The site on this Streptomyces nitroreductase posed a mixed chemical problem: arginine-rich loops and exposed backbone called for charged or hydrogen-bonding partners, while nearby aromatic side chains offered nonpolar surface. An 81-residue minibinder approached it mainly through its N-terminal loop and second helix. All structures, and all verdicts on whether binding rose, fell or held, were computed rather than measured.

Target sequence: MTDTIHDNPTPWVADHIRRFEETGGHPRPGVADLLLTTRGRRSGLLRRTALAYVRDGDAYVLTASNAGADRHPSWYLNLLAIPEVTLQVGGATFPATASESARLWPAVVDAMPSYAAYRTATTRKIPLVLVTPTRRAS

Starting binder sequence: DDENKIDGAPEPLIDATKKDKNGNYTLTQEVAGKTFTVTASSSKKLFKLAAKKIDELMKDAKKSQKKFMKAVVKEEIKALD

Co-folded model of the target and the binder:
């Protein structure tokens, strides 16, 4: 099967991905952004979208806010089923492994205080995902 | 597995500043790929203007998503204190 990457087709997200690529990973000032590629849990297709992140040591913390929607985003559901993902941070692309980590909420809110609203403003409990780069050899 | 749904979008950039030399607070926010700026003499008025802009720019979104975005803006404005 060809591993063609299918970008998020939403117009403003597609524009954000384009700006990410054009700027070497800096589509907007003052925000840490990355590209996340997951494998679709039903289709088997590679799906890529853009997300803000917070660092936790060597790992990356993603917030499955889905703009406050009452359902989880597809990328989160995909990585629950298939936790092997790919990240692009700046100009570097690398494999990583995802896991859910609600314990990181205090650190995320310390880094991004407005994210406190994410815990209380929706009936859906917004997950945090810890994405750790995969090391082939130490 | 519908990748054209509103998911995976980057969290909005929200930048609120303390009073400037004219006594005004300013908030700039990205909503659904669009950016707006509002200015007001109090944090309470700043939130009211931002909430109105969210209603305009997210007119096709569900009420829960507009409520979520307003809650995020409120936390950002609260942090000015």
């Amino acid at each position: 099967m060809t591993d063609t990457i299918h970008d998020n087709p939403t117009p403003w997200v597609a524009d954000h991905i384009r700006r990410f690529e054009e700027t070497g990973g800096h589509p907007r000032p003052g925000v840490a952004d990355l590209l996340l590629t997951t494998r679709g849990r039903r289709s088997g297709l590679l799906r890529r979208t853009a997300l803000a992140y917070v660092r936790d040591g060597d790992a990356y913390v993603l917030t499955a806010s889905n703009a406050g929607a009452d359902r989880h985003p597809s990328w989160y559901l995909n990585l629950l089923a298939i936790p092997e993902v790919t990240l692009q941070v700046g100009g570097a692309t690398f494999p990583a492994t995802a896991s859910e980590s609600a314990r990181l909420w205090p650190a995320v809110v310390d880094a991004m205080p407005s994210y406190a609203a994410y815990r209380t403003a929706t009936t859906r409990k917004i997950p945090l995902v810890l994405v750790t780069p995969t090391r082939r050899a130490s | 597995d519908d990748e054209n749904k509103i998911d995976g979008a980057p969290e909005p950039l929200i930048d609120a500043t303390k009073k400037d030399k004219n006594g005004n607070y300013t908030l700039t926010q990205e909503v659904a790929g669009k950016t707006f700026t509002v200015t007001a003499s109090s944090s309470k008025k700043l939130f009211k203007l931002a909430a109105k802009k969210i209603d305009e720019l997210m007119k096709d979104a569900k009420k829960s998503q507009k409520k979520f975005m307003k809650a995020v803006v409120k936390e950002e404005i609260k942090a000015l204190d």

Every mutation was in the binder, and each mutant was built on and compared with the incumbent, the best design so far.

## E3Q+A32G+S64P

Loop residue E3 formed a salt bridge with target R47, A32 lay against target W12, and S64 in helix 2 grazed target G68. Probably, E3Q+A32G+S64P left the binder holding the target far less tightly, according to the prediction. No reliable binding geometry emerged, so the lost charge could not be separated from the backbone effects of glycine and proline. The starting design was kept.

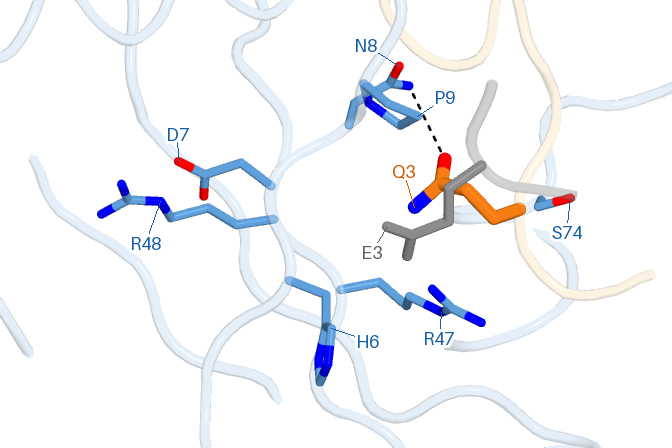
Binder E3Q near target R47, R48 and S74, with the old side chain gray, the new one orange and target residues blue. Only one of the repeated predictions is pictured each time, with dashes for its possible hydrogen bonds; the discussion ignores those that don't recur across predictions.

## D7N+A32E+A79L

Binder loop residue D7 hydrogen-bonded to target N8 and S74, A32 touched target W12, and A79 in helix 2 had no steady partner. The model said D7N+A32E+A79L strengthened the interface, and this mutant became the incumbent. N7 bonded to the backbone of target W75, E32 stayed against target W12, and L79 reached target P113. An amide donor and a larger nonpolar side chain may both have helped, although neither was tested alone.

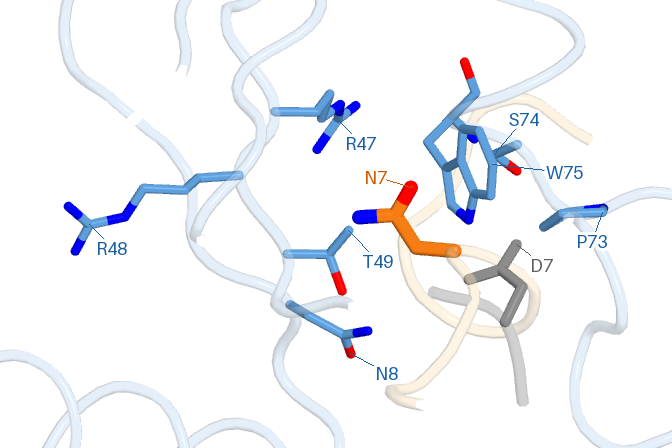
Binder D7N among target N8, S74 and W75.

## N7F+Q65A

N7 bonded to the backbone of target W75, and Q65 in helix 2 to that of target A67. The predicted bottom line on N7F+Q65A was much poorer binding. F7 rested on target N8 and P9, while A65 scarcely reached target A67. Removing both amides, or accommodating a bulky ring, may have been responsible.

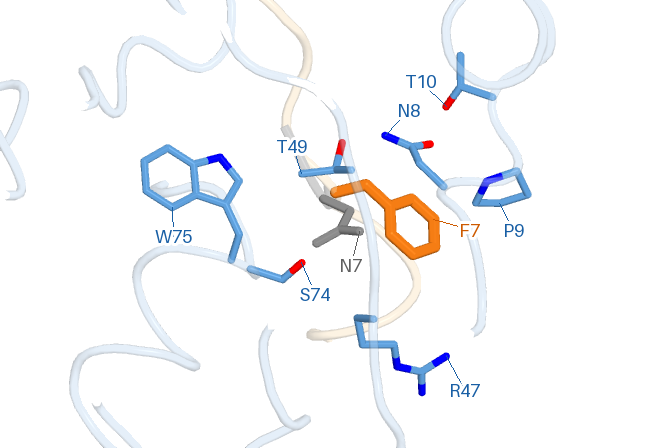
Binder N7F beside target N8, P9 and W75.

## N4W+F68I

Loop residue N4 touched target N8 and P9, while F68 in helix 2 sat among target S65, A67, G68, Y118 and T122. Should N4W+F68I be made, recognition was expected to deteriorate. W4 added target R47, and I68 exchanged target S65 and A67 for A121. Binder E11 also lost its packing against target Y118, suggesting that branched isoleucine filled this region less well than a flat ring.

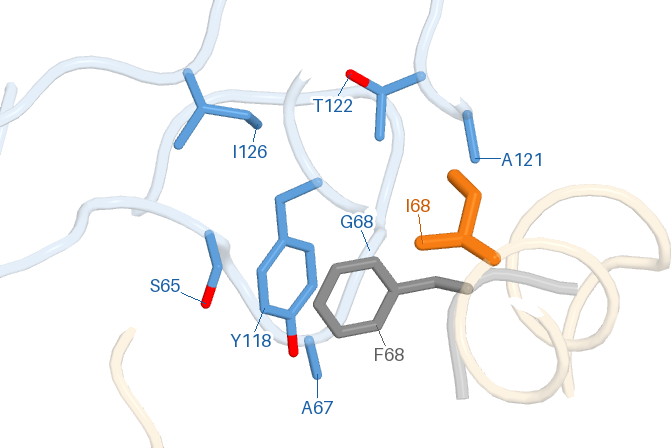
Binder F68I among target S65, A67, Y118 and T122.

## Q65I+E75M

Q65 contacted target A67 and A69, and E75, further along helix 2, lay against target S114, A116 and A117. Following Q65I+E75M, predicted binding was sharply reduced. The binder could not be placed with confidence, so any cost of making these polar positions hydrophobic remained an inference.

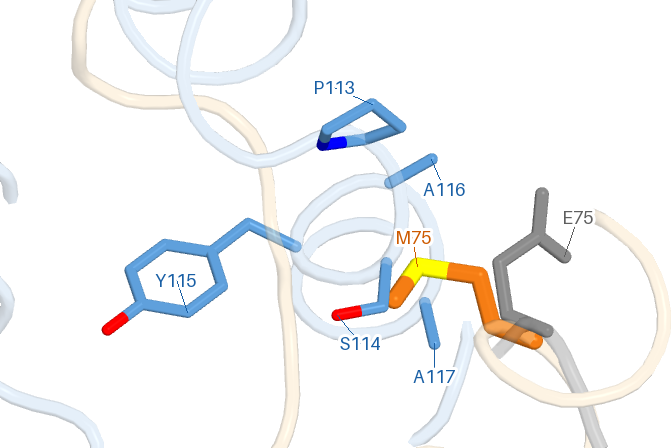
Binder E75M, laid onto the incumbent's pose, near target S114, A116 and A117.

## N4Q+N7Q

N4 lay against target N8 and P9, and N7 bonded to target W75. N4Q+N7Q probably left modelled binding about as tight as before, and the incumbent stayed. Q4 only brushed target R47, Q7 touched target N8, and the backbone of binder I6 gained a hydrogen bond to target S74. That bond may have offset the lost contacts.

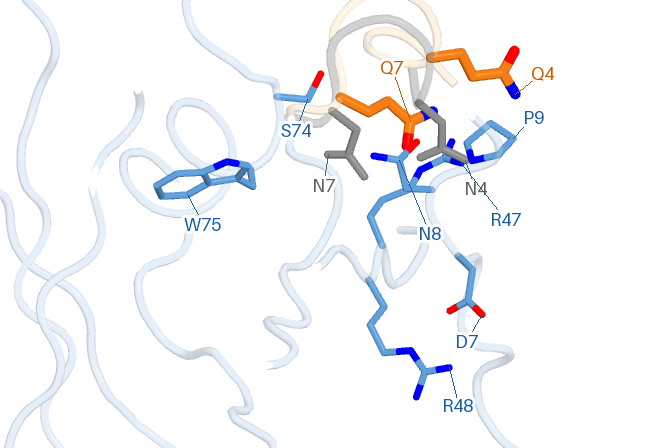
Binder N7Q and N4Q near target N8, R47, S74 and W75.

## L13Y+E32I+F68Y

Loop residues L13 and E32 touched target V31 and W12, respectively, and F68 sat beside target Y118. The model said L13Y+E32I+F68Y greatly weakened the interface. Y13 and I32 kept those partners, but Y68 lost target S65 and Y118 while gaining A121. The added hydroxyl may have fitted poorly and shifted the helix, since binder E75 also lost target S114 and A116.

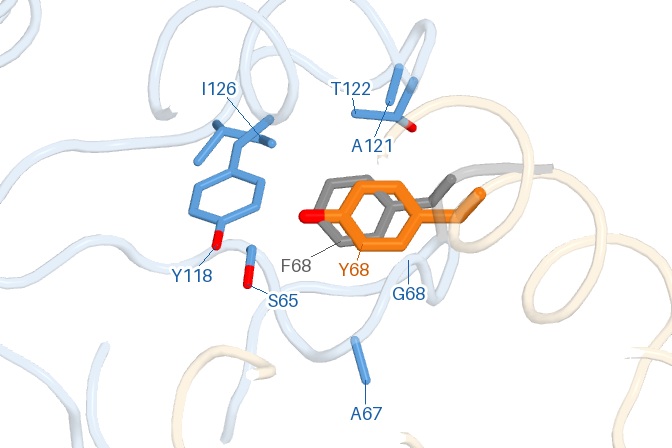
Binder F68Y among target S65, Y118, A121 and T122.

## N4Y+I6V+F68I

N4 touched target N8 and P9, nearby I6 skimmed target N66 and H72 to S74, and F68 spanned target S65 and Y118. For N4Y+I6V+F68I, the computed bottom line was far poorer binding. Y4 moved to target R47, V6 only grazed target S74, and I68 again lost target S65 and A67. The repetition implicated F68I, although both mutants carrying it also had an aromatic residue at position 4.

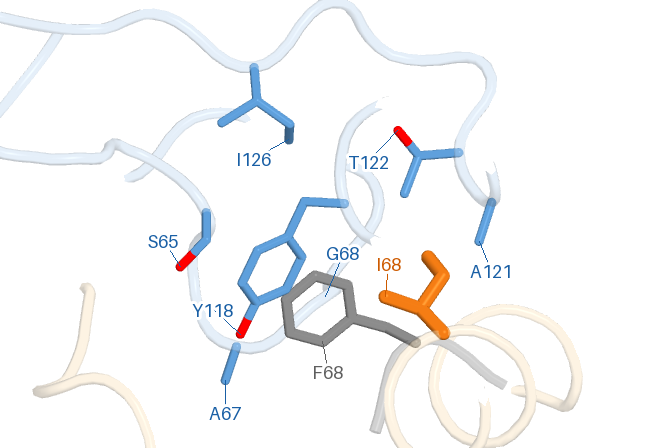
Binder F68I beside target S65, A67, Y118 and A121.

## E3K+Q65H+E76M

E3 paired with target R47, Q65 bonded to target A67, and E76 in helix 2 bonded to target S114. Were E3K+Q65H+E76M made, recognition was predicted to deteriorate severely. K3 had no steady contact, while H65 and M76 retained packing without the hydrogen bonds. Lysine near arginine was plausibly unfavorable, as was the combined loss of polar contacts.

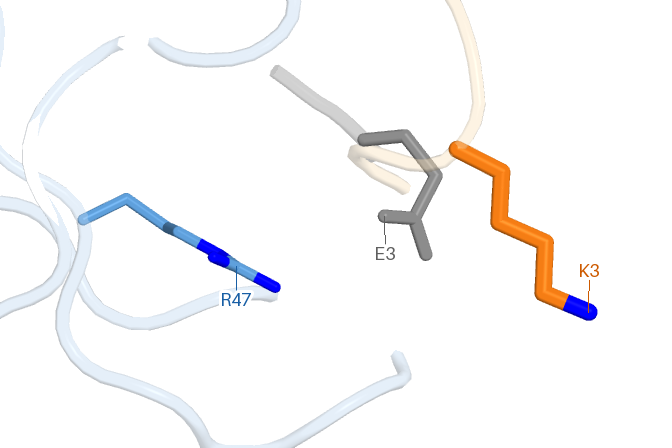
Binder E3K beside target R47.

## E32A+E76D

E32 rested on target W12, and E76 hydrogen-bonded to target S114. Following E32A+E76D, computed binding was greatly reduced. No dependable complex was available to explain this. Because alanine at position 32 had touched target W12 in the starting design, the shorter reach of aspartate was a tentative suspect.

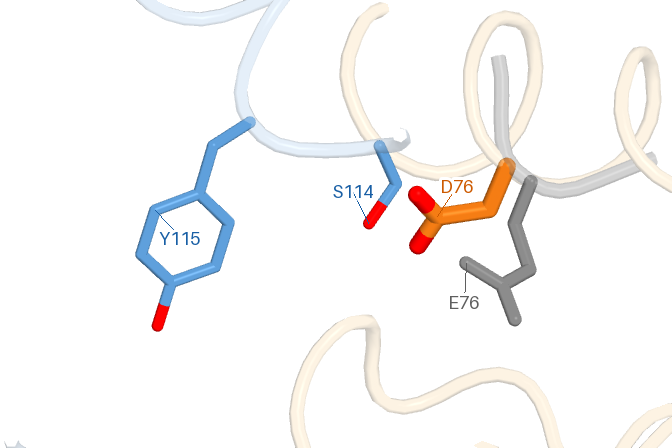
Binder E76D, laid onto the incumbent's pose, near target S114 and Y115.

## I6D+K18P

I6 made only glancing contact with target N66, H72, P73 and S74, and loop residue K18 had no steady partner. Probably, I6D+K18P left the binder gripping the target more tightly, as modelled, and it became the incumbent. D6 formed a salt bridge with target R71 and hydrogen bonds with target N66 and S74. Binder D1 and D2 gained backbone bonds to target R41 and R47, respectively, although E3 lost its salt bridge. Aspartate apparently suited this polar, cationic patch. P18 remained off the interface but may have contributed by stiffening its loop.

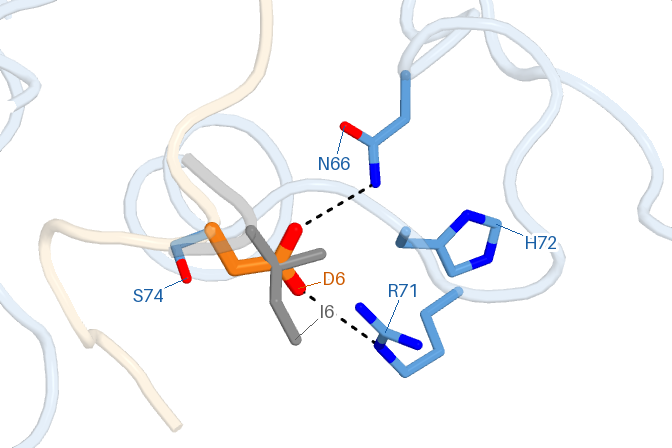
Binder I6D among target N66, R71, H72 and S74.

## N4Q+S64L+Q65L

N4 now bonded to the backbone of target H6 and D7, while binder S64 and Q65 lightly touched the loop around target G68. The model indicated that N4Q+S64L+Q65L markedly weakened the interface. Q4 lost those bonds, L65 lay on target G68 and A69, and binder E76 lost target S114. N4Q had been tolerated earlier, so either the leucines or the new role of N4 may have made the difference.

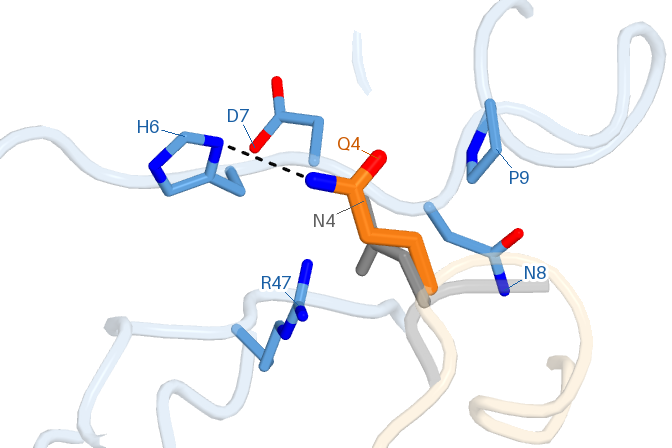
Binder N4Q near target H6, D7, P9 and R47.

## D6S+P12D+L13M

D6 engaged target N66, R71 and S74, loop residue P12 brushed target R28 and Y118, and L13 touched target V31. The bottom line predicted for D6S+P12D+L13M was much poorer binding. No trustworthy arrangement was found. Serine could not supply the salt bridge, and losing proline may have loosened the loop, but neither effect was isolated.

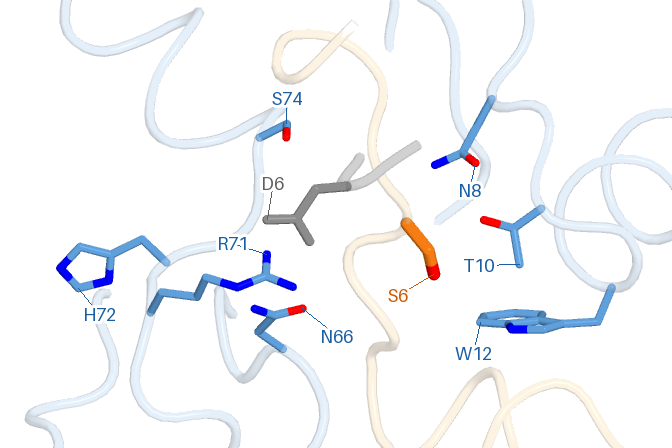
Binder D6S, laid onto the incumbent's pose, near target N66, R71 and S74.

## N7F+E32L+E76F

N7 contacted target N8, T49 and W75, E32 touched target W12, and E76 bonded to target S114. Should N7F+E32L+E76F be introduced, recognition was expected to decline steeply. F7 relocated to target N66, A67 and A69, L32 hardly reached target W12, and F76 lacked the hydrogen bond. Binder D1 and D2 also lost contacts, suggesting that the ring at position 7 had displaced the N-terminal loop.

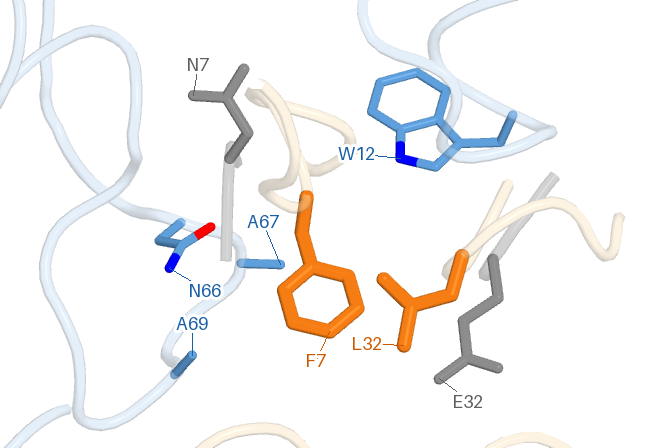
Binder N7F and E32L near target W12, N66, A67 and A69, with the old binder laid onto the new pose.

## G8S+E32M

The backbone of loop residue G8 bonded to target N8, and E32 lay on target W12. Following G8S+E32M, modelled binding was strongly reduced. S8 added target T49 and W75, and M32 kept target W12, so local contacts did not explain the result. The cost may have arisen at binder D1 and D2, which lost contacts with target G40, R41 and S43.

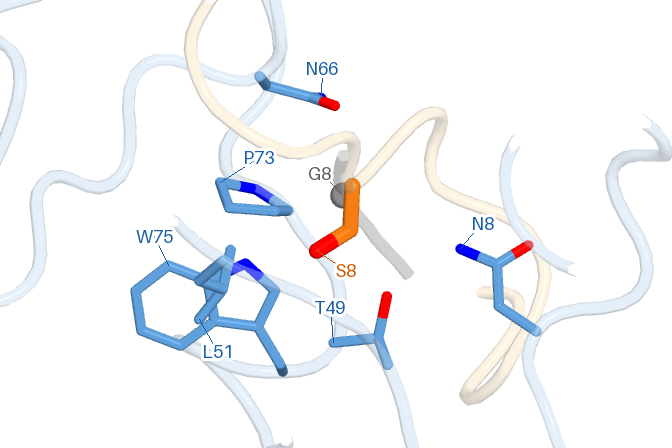
Binder G8S among target N8, T49 and W75.

## Q65H+F68S+E75I

Along helix 2, Q65 skimmed target N66 to A69, F68 nestled between target A67 and Y118, and E75 touched target S114 and A116. Q65H+F68S+E75I probably left the binder far more loosely bound, by prediction. Its placement was uncertain, but small, polar serine seemed unlikely to replace the packing of a phenyl ring.

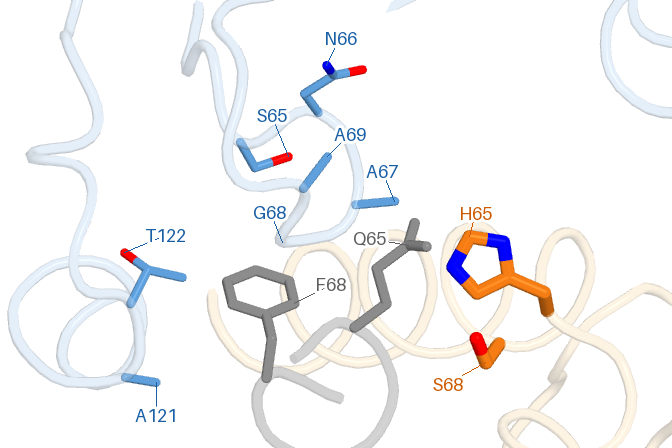
Binder F68S and Q65H, laid onto the incumbent's pose, near target A67, G68 and T122.

## L13D+F68Y

L13 covered target V31, and F68 contacted target S65, Y118 and their neighbors. The model said L13D+F68Y severely weakened the interface. No convincing pose resulted. A carboxylate facing valine and a hydroxyl added to a closely packed ring were both plausible liabilities.

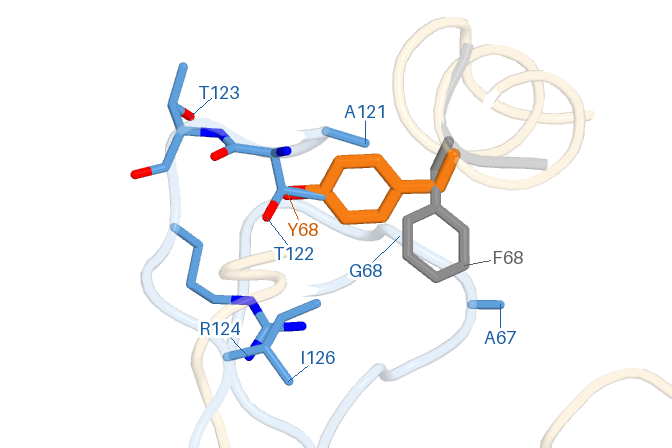
Binder F68Y, laid onto the incumbent's pose, near target A67, T122 and I126.

## D2Y+E32Q

D2, near the binder's N terminus, hydrogen-bonded to target R41, S43 and R47, while E32 touched target W12. The computed bottom line on D2Y+E32Q was poorer binding. Y2 merely grazed target S74, and binder D1 lost its backbone bond to target R41, whereas Q32 kept its partner. Loss of the compact aspartate's bonding network was the likelier cause.

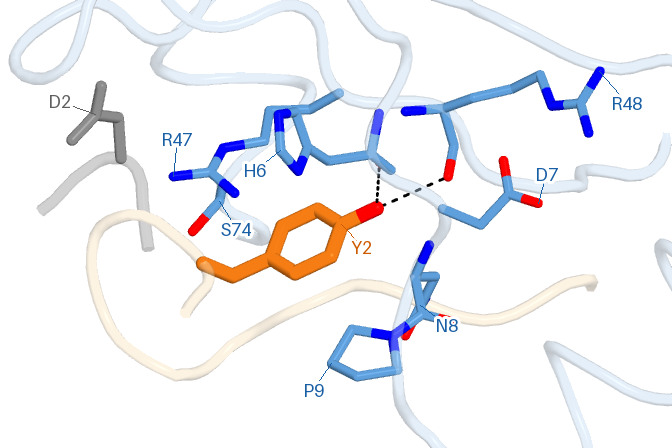
Binder D2Y near target N8, R47 and S74, with the old binder laid onto the new pose.

## The resulting design

The best design was the I6D+K18P mutant, which carried I6D+D7N+K18P+A32E+A79L relative to the start. It was predicted to bind far better than the starting design, with a confidently modelled interface.

Final binder sequence: DDENKDNGAPEPLIDATPKDKNGNYTLTQEVEGKTFTVTASSSKKLFKLAAKKIDELMKDAKKSQKKFMKAVVKEEIKLLD

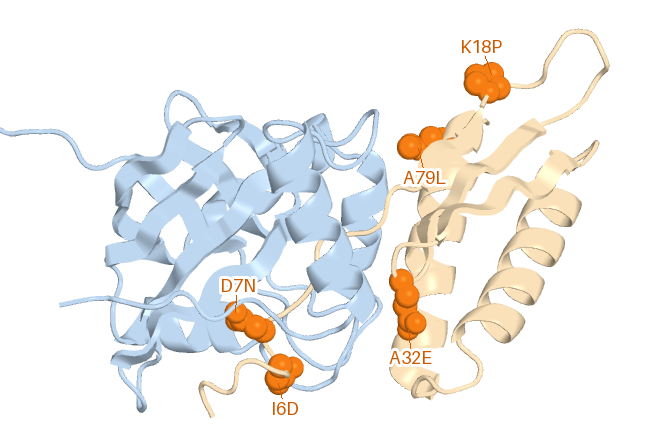
The final complex, with the target pale blue, the binder pale orange and side chains that differ from the start as orange spheres.

The predictions favored compact polar side chains in the binder's N-terminal loop: aspartates at positions 1 and 2 for target R41 to S43, aspartate at 6 for target N66 and R71, and asparagines at 4 and 7 for target backbone. Further along, binder P10 and L13 covered nonpolar surface around target W12 and V31, E11 bonded to target S65, and E30 paired with target R28. On helix 2, the preferred combination was phenylalanine at 68 against target Y118, glutamates at 75 and 76 beside target S114, and leucine at 79 on target P113.

The predictions disfavored mutants that put aromatic residues at binder positions 2, 4 or 7, replaced G8 or F68, or exchanged Q65, E75 or E76. Because mutations always came in groups, these preferences remained inferences. Overall, the modelled target favored short hydrogen-bonding groups along its polar loops and closely fitted nonpolar ones on its hydrophobic patches, rather than added bulk.